Engineer: The target is a flavin reductase from Pseudomonadota, with this sequence: MPPITPVSPAACAAALPAEKAQAAFSPREFRNALGQFASGVVIISTAHCGDAHAMTANAFMSGSLEPPLILVCVARSARMHEKIERAGSFGISVLNQAQIDASDHFAGRSPPDFVPSFTHIGDLPVVAGANIQLAAELRHVYPCGDHTLFVGEVSALLVRDAVEPPLLFYGGRYTQIAS

The starting minibinder is: MLSVEEAKEIIKRQLRREIKFFEENLAYIEEEPGKHPDDYQRIKDLKWVIKALKALLNGDYEEFERVKNQ

Backbone model:
């Protein structure tokens, strides 16, 4: 019986015509369609040399358990983008349903008289009262079109003693888990 | 072979492309804001970066530093 030879990756499969897959959709159509993917809401935060910044986001996911990695996707136009690169670290606060005002504030729609409340992991600000607060050290940076994918290794994890229902975002609106 | 002046013009062309790219993104978001939770901050950030890049393109480095520090 002859020895088994390593098999090269299969040759590219013959492509079907992609005219339907190439059918135009606008950036607006794409953005609106993605609004049908329900998400939680996080606050991304940084601190570096006395400069602290925070922003609302939903482009957050877990990436690995070992090592413990998380991902955030940040627009190249965002002030946060350069701040994460300079800081080499960032915080994540996973908001609960009582924290709509914090979400609006860091999304540039600050409610009247709202004052954000923080606690800290070392020098890193995180949103007080969030269900989950994370500190992450930057490990990988990947180009992602008009965004950058930042991969952070989690160095600290705090979970609220009494976890509240999460803040959700769907179809351009805040929502909540049904009772 | 590439003169200093030619290199400067290549850089200015790239800045104009980046400005146009951000202006188009701004227009898409401003038309229907609120589809993502950070859309209003994205509008502010886009306006900020466009203003800074236009100052840089025009050689107004004093204005560039002022905008950058907002």
């Amino acid at each position: 019986m002859p020895p088994i030879t390593p098999v090269s990756p299969a040759a590219c499969a013959a492509a079907l015509p992609a005219e339907k897959a190439q059918a135009a959709f606008s950036p607006r159509e794409f953005r609106n369609a993605l609004g049908q993917f329900a998400s939680g809401v996080v606050i991304i935060s940084t601190a570096h040399c006395g400069d602290a910044h925070a922003m609302t986001a939903n482009a957050f996911m877990s990436g690995s358990l070992e090592p413990p990695l998380i991902l955030v996707c940040v627009a190249r136009s965002a002030r946060m983008h350069e701040k994460i690169e300079r800081a080499g670290s960032f915080g994540i606060s996973v908001l609960n349903q009582a924290q709509i005002d914090a979400s609006d504030h860091f999304a540039g729609r600050s409610p009247p008289d709202f004052v954000p409340s923080f606690t800290h992991i070392g020098d890193l600000p995180v949103v007080a009262g969030a269900n989950i607060q994370l500190a992450a050290e930057l490990r990988h940076v990947y180009p992602c079109g008009d965004h950058t994918l930042f991969v952070g290794e989690v160095s600290a994890l705090l979970v609220r003693d009494a976890v509240e229902p999460p803040l959700l975002f769907y179809g351009g609106r805040y929502t909540q888990i049904a009772s | 072979m590439l003169s200093v002046e030619e290199a400067k013009e290549i850089i200015k062309r790239q800045l104009r492309r980046e400005i146009k790219f951000f202006e188009e993104n701004l227009a898409y978001i401003e038309e229907e804001p609120g589809k993502h939770p950070d859309d209003y901050q994205r509008i502010k950030d886009l306006k900020w970066v466009i203003k800074a890049l236009k100052a840089l393109l025009n050689g107004d480095y004093e204005e560039f530093e002022r905008v950058k520090n907002q």

Analyst: None of these binders has been made or tested; structures and binding effects alike are predictions.

Engineer: Is the combination E32K, K35L, R42E and Q70A a predicted upgrade over the starting design, our first reference?

Analyst: No, it's a downgrade, with no reliable binding pose. In the reference, binder loop residue Glu32 hydrogen-bonds to target Arg31 and Asn32. Binder Lys35 and Arg42 also lie by Arg31, and the terminal Gln70 bonds through the backbone to target Arg79. A lysine at 32 may be repelled by Arg31, but no replacement can be blamed individually.

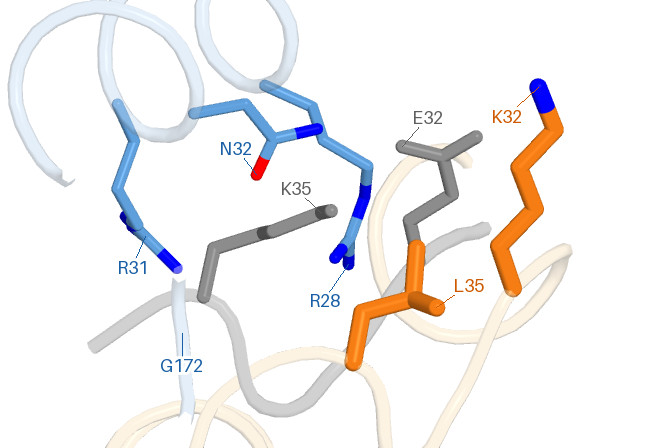
E32K and K35L near target Arg28, Arg31 and Asn32, with old side chains gray, new ones orange and target residues blue. In every panel, a dashed line is a polar contact in that particular model; the text counts only contacts that most of the models share.

Engineer: Is predicted binding preserved, improved or reduced following D45A?

Analyst: Reduced. Asp45, in the binder's second helix, rests against target Ala78 and holds Arg79 by a salt bridge and a hydrogen bond to its backbone. Alanine has no carboxylate for either, which probably explains why the pose becomes uncertain.

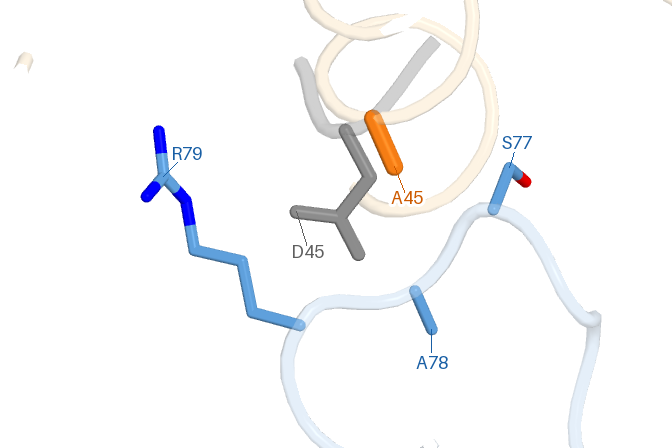
D45A beside target Ser77, Ala78 and Arg79.

Engineer: Is the binder expected to bind better with I29T, E31D, E32I and K44F?

Analyst: No, worse, and it has no dependable placement. Binder Ile29 only grazes target Arg31, but the others make polar contacts: Glu31 with target Arg28, Glu32 with Arg31 and Asn32, and Lys44 with the Gly108 backbone. Shortening one acid and making two polar side chains hydrophobic could undo these, though the effects aren't separable.

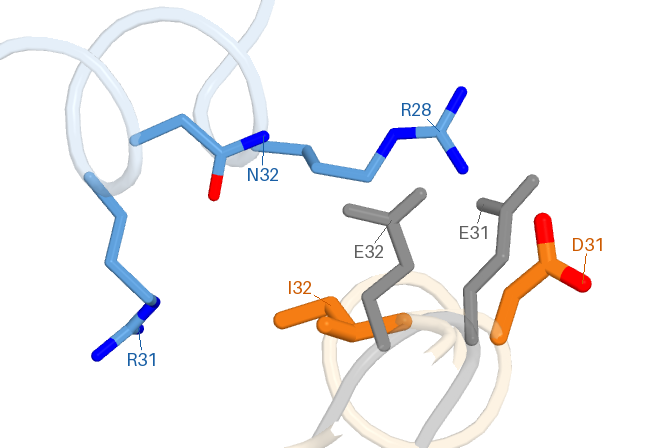
E32I and E31D near target Arg28, Arg31 and Asn32.

Engineer: What's the computed verdict on D38A with L46Y?

Analyst: Unfavorable: weaker predicted binding, without a trustworthy pose. Binder loop residue Asp38 just brushes target Met55, Thr56 and Ala107, while Leu46, in the second helix, sits against target Ser77. Tyrosine may be too bulky there, or the loop may need its aspartate.

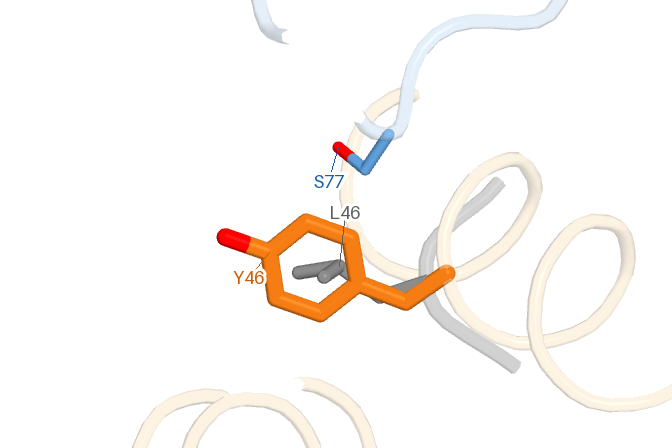
L46Y beside target Ser77.

Engineer: Tell me whether K35L alone gains or loses predicted affinity.

Analyst: It gains affinity and becomes the reference. Binder Lys35 lies against target Arg31; leucine keeps that contact and adds target Asn32. Plausibly, it covers the arginine's hydrocarbon stem without bringing a positive charge close. The gain comes despite binder Asp45 losing its bond to the target's Arg79 backbone. So a helpful replacement was hidden in the unsuccessful first trial.

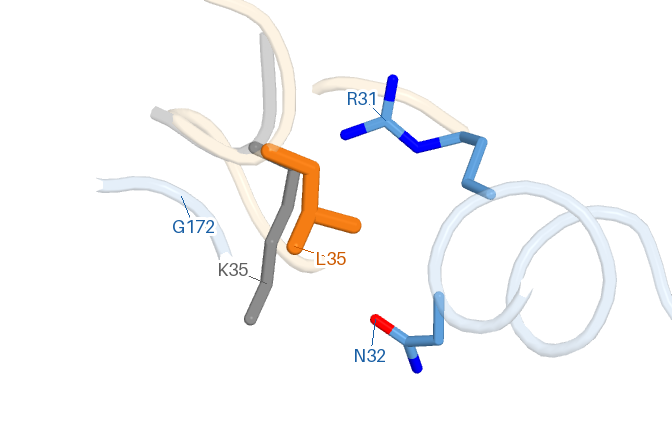
K35L with target Arg31, Asn32 and Gly172.

Engineer: Is E32Q a predicted upgrade over that reference?

Analyst: No, it's a large downgrade, and the pose turns unreliable. Here binder Glu32 forms a salt bridge with target Arg28 and a backbone hydrogen bond with Arg31. Glutamine keeps the shape but drops the charge, so this design may depend on that salt bridge.

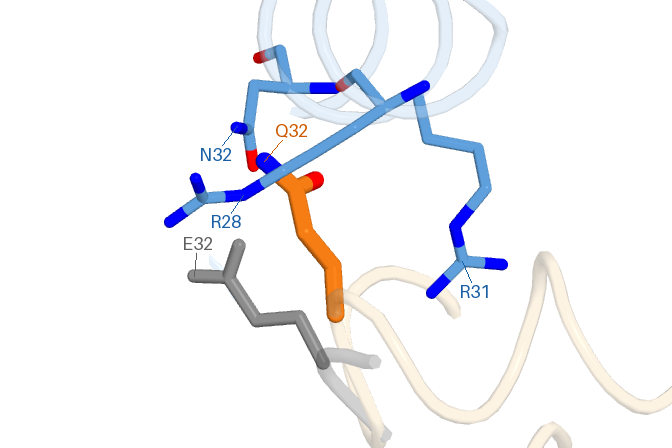
E32Q laid onto the earlier design's pose, near target Arg28, Arg31 and Asn32.

Engineer: Does L35E preserve, improve or reduce modelled binding?

Analyst: It reduces it, leaving no convincing pose. An acid might seem suited to target Arg31, yet binder Leu35 does better by packing against Arg31 and Asn32. Since leucine also beats lysine, I infer that this spot prefers a nonpolar surface to either charge.

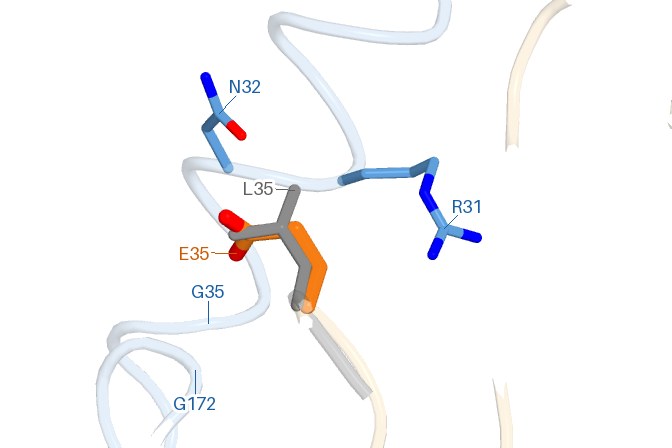
L35E among target Arg31, Asn32, Gly35 and Gly172.

Engineer: Should the binder bind better with D45H and V49I?

Analyst: No, it's predicted to be far worse, with its placement in doubt. In this reference, binder Asp45 contacts target Ala78, and Val49, a helical turn along, contacts Ser77. Both replacements add bulk against the same target loop, and histidine removes a negative charge near Arg79. Either could be responsible.

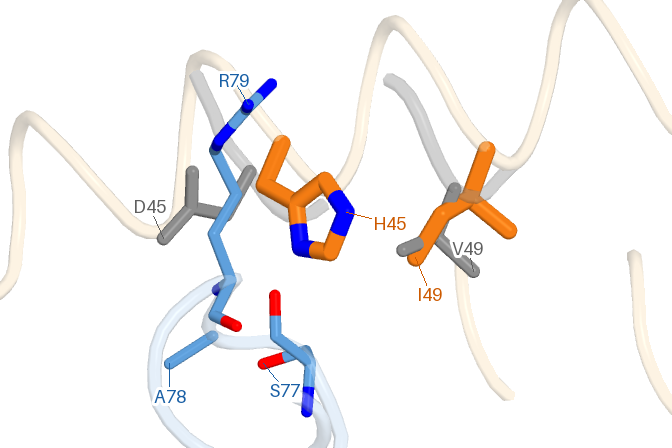
D45H and V49I facing target Ser77, Ala78 and Arg79.

Engineer: What's the predicted verdict on F22I with I29K?

Analyst: Unfavorable: much weaker binding, and no settled pose. Both lie in the binder's first helix, Phe22 against target Ser77 and Ile29 at the fringe of Arg31. Isoleucine may not reach as far as the ring, and lysine puts a positive charge near an arginine. The trial can't separate these possibilities.

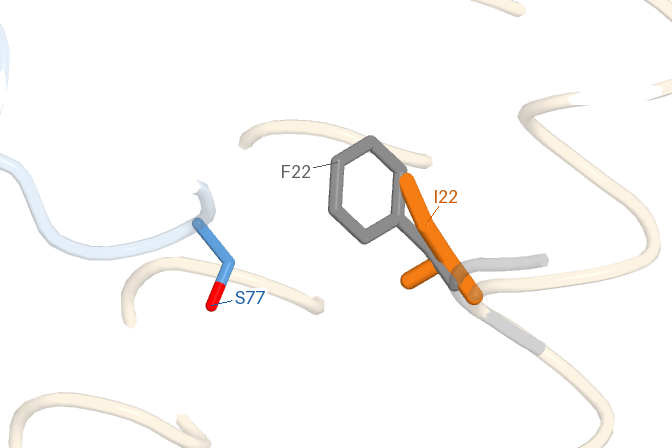
F22I laid onto the earlier design's pose, beside target Ser77.

Engineer: Does the H36F variant gain or lose computed affinity?

Analyst: It gains, and is the new reference. Binder loop residue His36 only skims target Arg31, Asn58 and Phe169, whereas phenylalanine settles against Arg31 and Leu34. The larger, nonpolar ring probably fills this partly hydrophobic patch better.

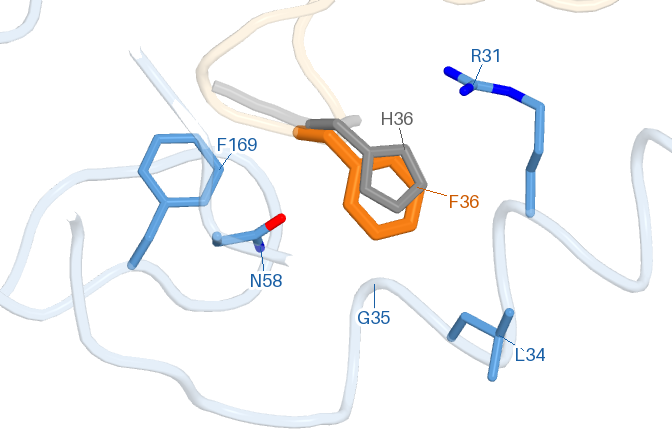
H36F among target Arg31, Leu34, Gly35, Asn58 and Phe169.

Engineer: Is the set F21L, Y28E, E32N and R42Y a predicted upgrade?

Analyst: Yes, it's an upgrade, and all four carry forward. Binder Arg42 sat near the like charge of target Arg31; tyrosine instead packs against target Ala75 and His147. Binder Glu28 keeps the old tyrosine's contact with target Pro27 and adds a salt bridge and a hydrogen bond to Arg28. Binder Asn32 retains the hydrogen bonds to target Arg31 and Asn32 but gives up the Arg28 salt bridge. Glu28 taking over that bridge may explain why a neutral residue at 32 is tolerated now, when glutamine wasn't earlier.

Binder Leu21 touches target Asp146 more lightly than phenylalanine did, while binder Asn25 gains a hydrogen bond to it, and Asp45 regains its bond to the target's Arg79 backbone. The credit belongs to the set as a whole.

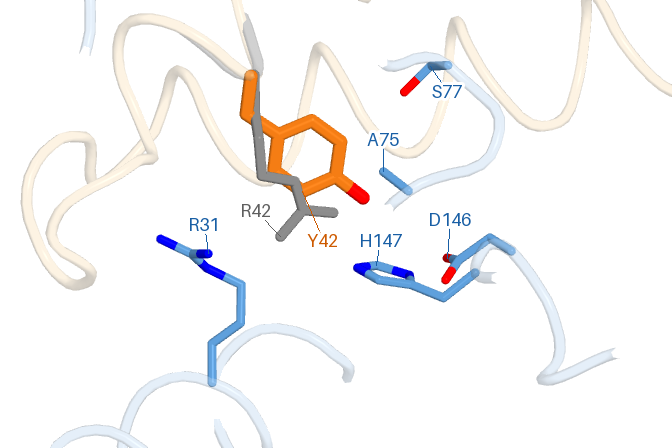
R42Y with target Arg31, Ala75, Ser77, Asp146 and His147.

Engineer: Is predicted binding preserved, improved or reduced following L35K, Y42R, D45E and W48R?

Analyst: Reduced. Binder Lys35 gains a hydrogen bond to target Asn32 but loses leucine's contact with Gly35. Binder Arg42 abandons target Ala75 and His147 and sits near Arg31 again. Binder Glu45 keeps the backbone bond to target Arg79 but lacks the salt bridge, and Arg48 puts a like charge where tryptophan lay against Arg79. Adding positive charge to an arginine-rich surface is a likely cause.

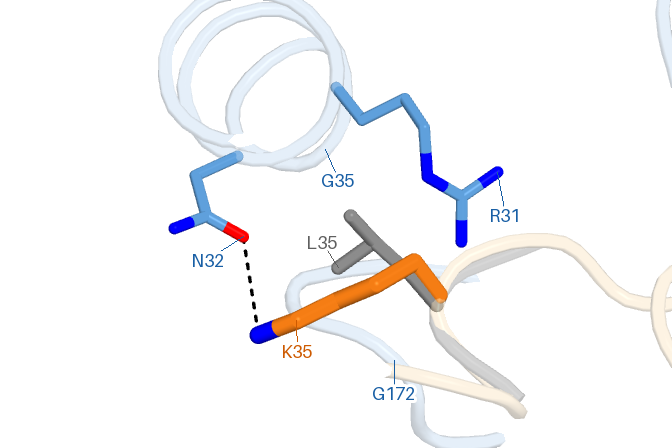
L35K near target Arg31, Asn32, Gly35 and Gly172.

Engineer: Is the binder expected to bind better with L21A, I29H, D45P and L46F?

Analyst: No, far worse, with no credible pose. Binder Leu21 has only light contacts to lose, but Ile29 now packs against target Arg31, Asp45 holds Arg79, and Leu46 meets Ser77. Proline removes the carboxylate and may distort the second helix, making it a natural suspect, though it isn't isolated.

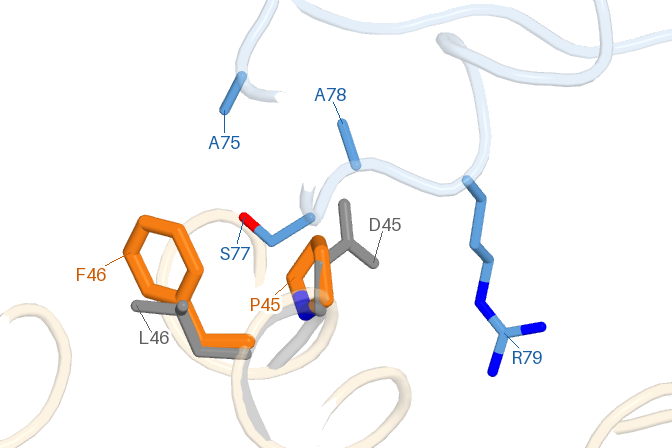
D45P and L46F laid onto the earlier design's pose, by target Ala75, Ser77, Ala78 and Arg79.

Engineer: What's the computed verdict on E18D with V49A?

Analyst: Favorable: stronger predicted binding, so this becomes the reference. Binder Asp18, in the first helix, keeps the salt bridge to target Arg76, and Ala49 still meets Ser77. Elsewhere, binder Leu21 now packs against target Asp146, binder Asn32 reaches target Arg28, and binder Leu35 trades target Gly35 for Asn32. Shorter side chains may let the binder seat more snugly, but their own contacts don't explain the gain.

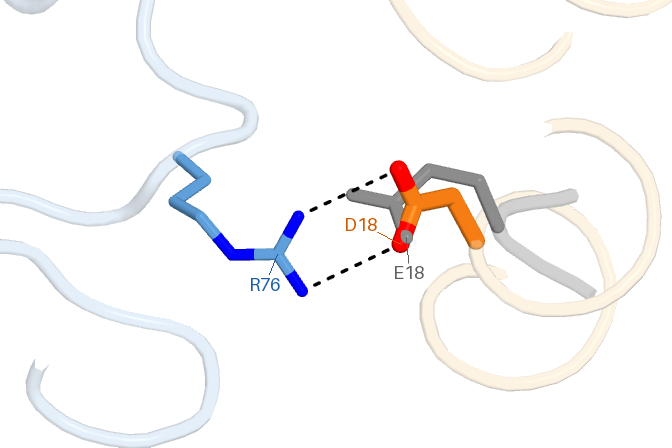
E18D beside target Arg76.

Engineer: Tell me whether L21M, N32K, D45Y and Q70N together gain or lose predicted affinity.

Analyst: They lose a great deal, and the pose is no longer clear. Binder Lys32 puts a positive charge where asparagine contacts target Arg28, Arg31 and Asn32, while Tyr45 removes the acid that pairs with target Arg79. Those look costlier than changing binder Leu21, against target Asp146, or Gln70, which now hardly reaches Arg79, but that's an inference.

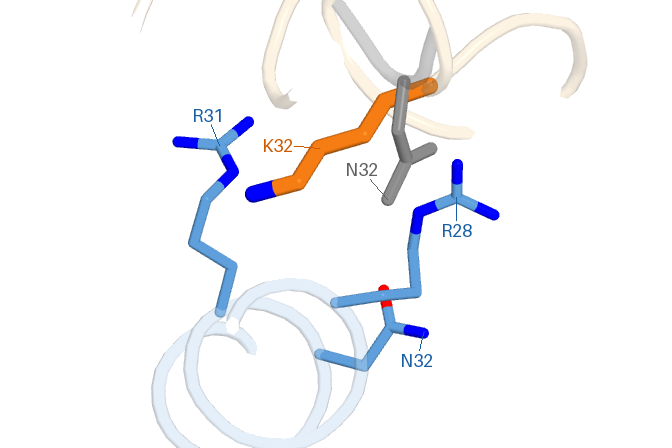
N32K laid onto the earlier design's pose, near target Arg28, Arg31 and Asn32.

Engineer: Is Y40E a predicted upgrade over the reference?

Analyst: No, it's a sideways move, and isn't kept. At this position in the binder's second helix, glutamate lies against target Arg109 as tyrosine does, without forming a salt bridge. Binder Pro37 gains a backbone hydrogen bond to Arg109, and contacts around target Arg28 reshuffle, with no clear net benefit.

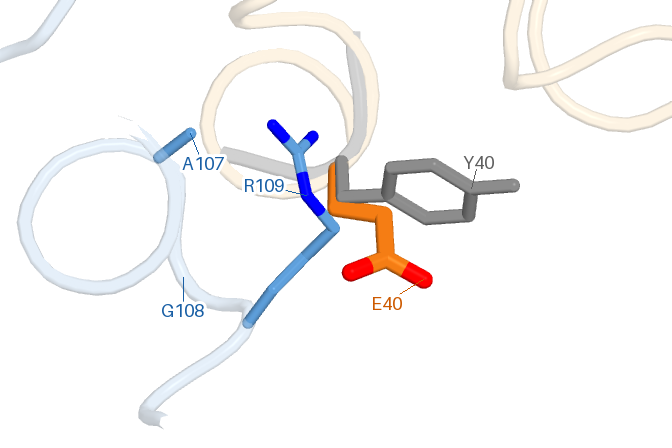
Y40E near target Ala107, Gly108 and Arg109.

Engineer: Is modelled binding preserved, improved or reduced following K44D?

Analyst: Preserved, so the reference stays. Binder Lys44 hydrogen-bonds to the target's Gly108 backbone; aspartate swaps that for a salt bridge with Arg79. Meanwhile, neighboring Asp45 loses its bond to the Arg79 backbone, so gains and losses may cancel.

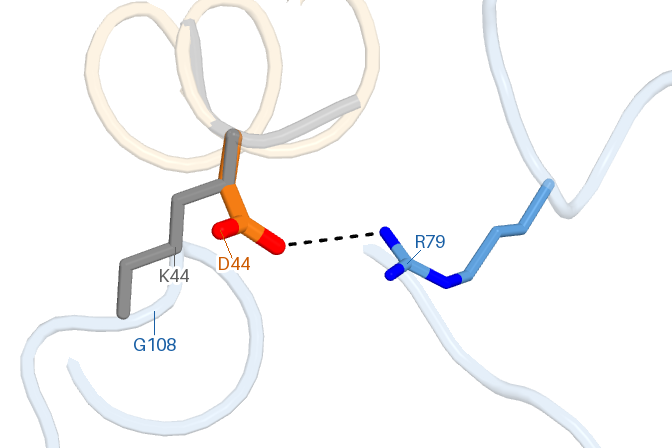
K44D with target Arg79 and Gly108.

Engineer: Which design comes out best overall?

Analyst: The one carrying E18D, F21L, Y28E, E32N, K35L, H36F, R42Y and V49A. It has a confidently modelled interface and is predicted to bind far better than the start: MLSVEEAKEIIKRQLRRDIKLFEENLAEIEENPGLFPDDYQYIKDLKWAIKALKALLNGDYEEFERVKNQ

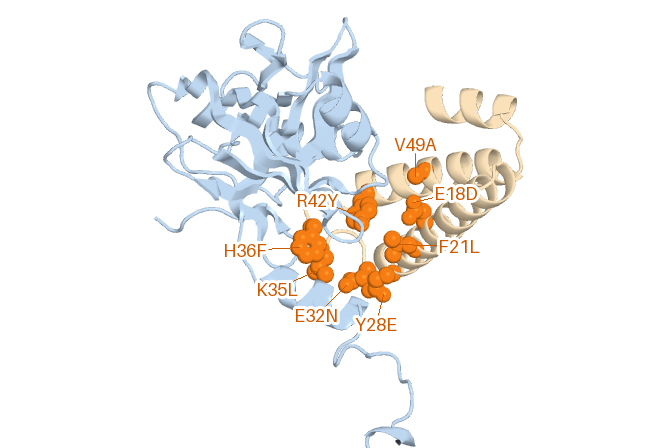
The whole final complex, with the target pale blue, the binder pale orange and side chains that differ from the start as orange spheres.

Engineer: What does this target want from a binder?

Analyst: The predictions favor well-placed acids facing its arginines: binder Asp18 at Arg76, Glu28 at Arg28, Asp39 at Arg31 and Asp45 at Arg79. Every variant replacing Asp45 fares worse, although only alanine is tried alone.

They also favor nonpolar packing around target Arg31 and Leu34 from binder Leu35 and Phe36, the two individually demonstrated gains in the models. In the best design, binder Tyr42 covers target Ala75 and His147, and binder Asn32 supplies hydrogen bonds, with Glu28 providing the nearby charge. Against target Ser77, it keeps Phe22 and Leu46 and has a small residue at 49. Binder positions 40 and 44 each tolerate an acid without benefit.

The predictions argue against charge at binder position 35 and, more tentatively because the replacements come in groups, against positive residues at 29, 32, 42 and 48 or added bulk at 46 and 49.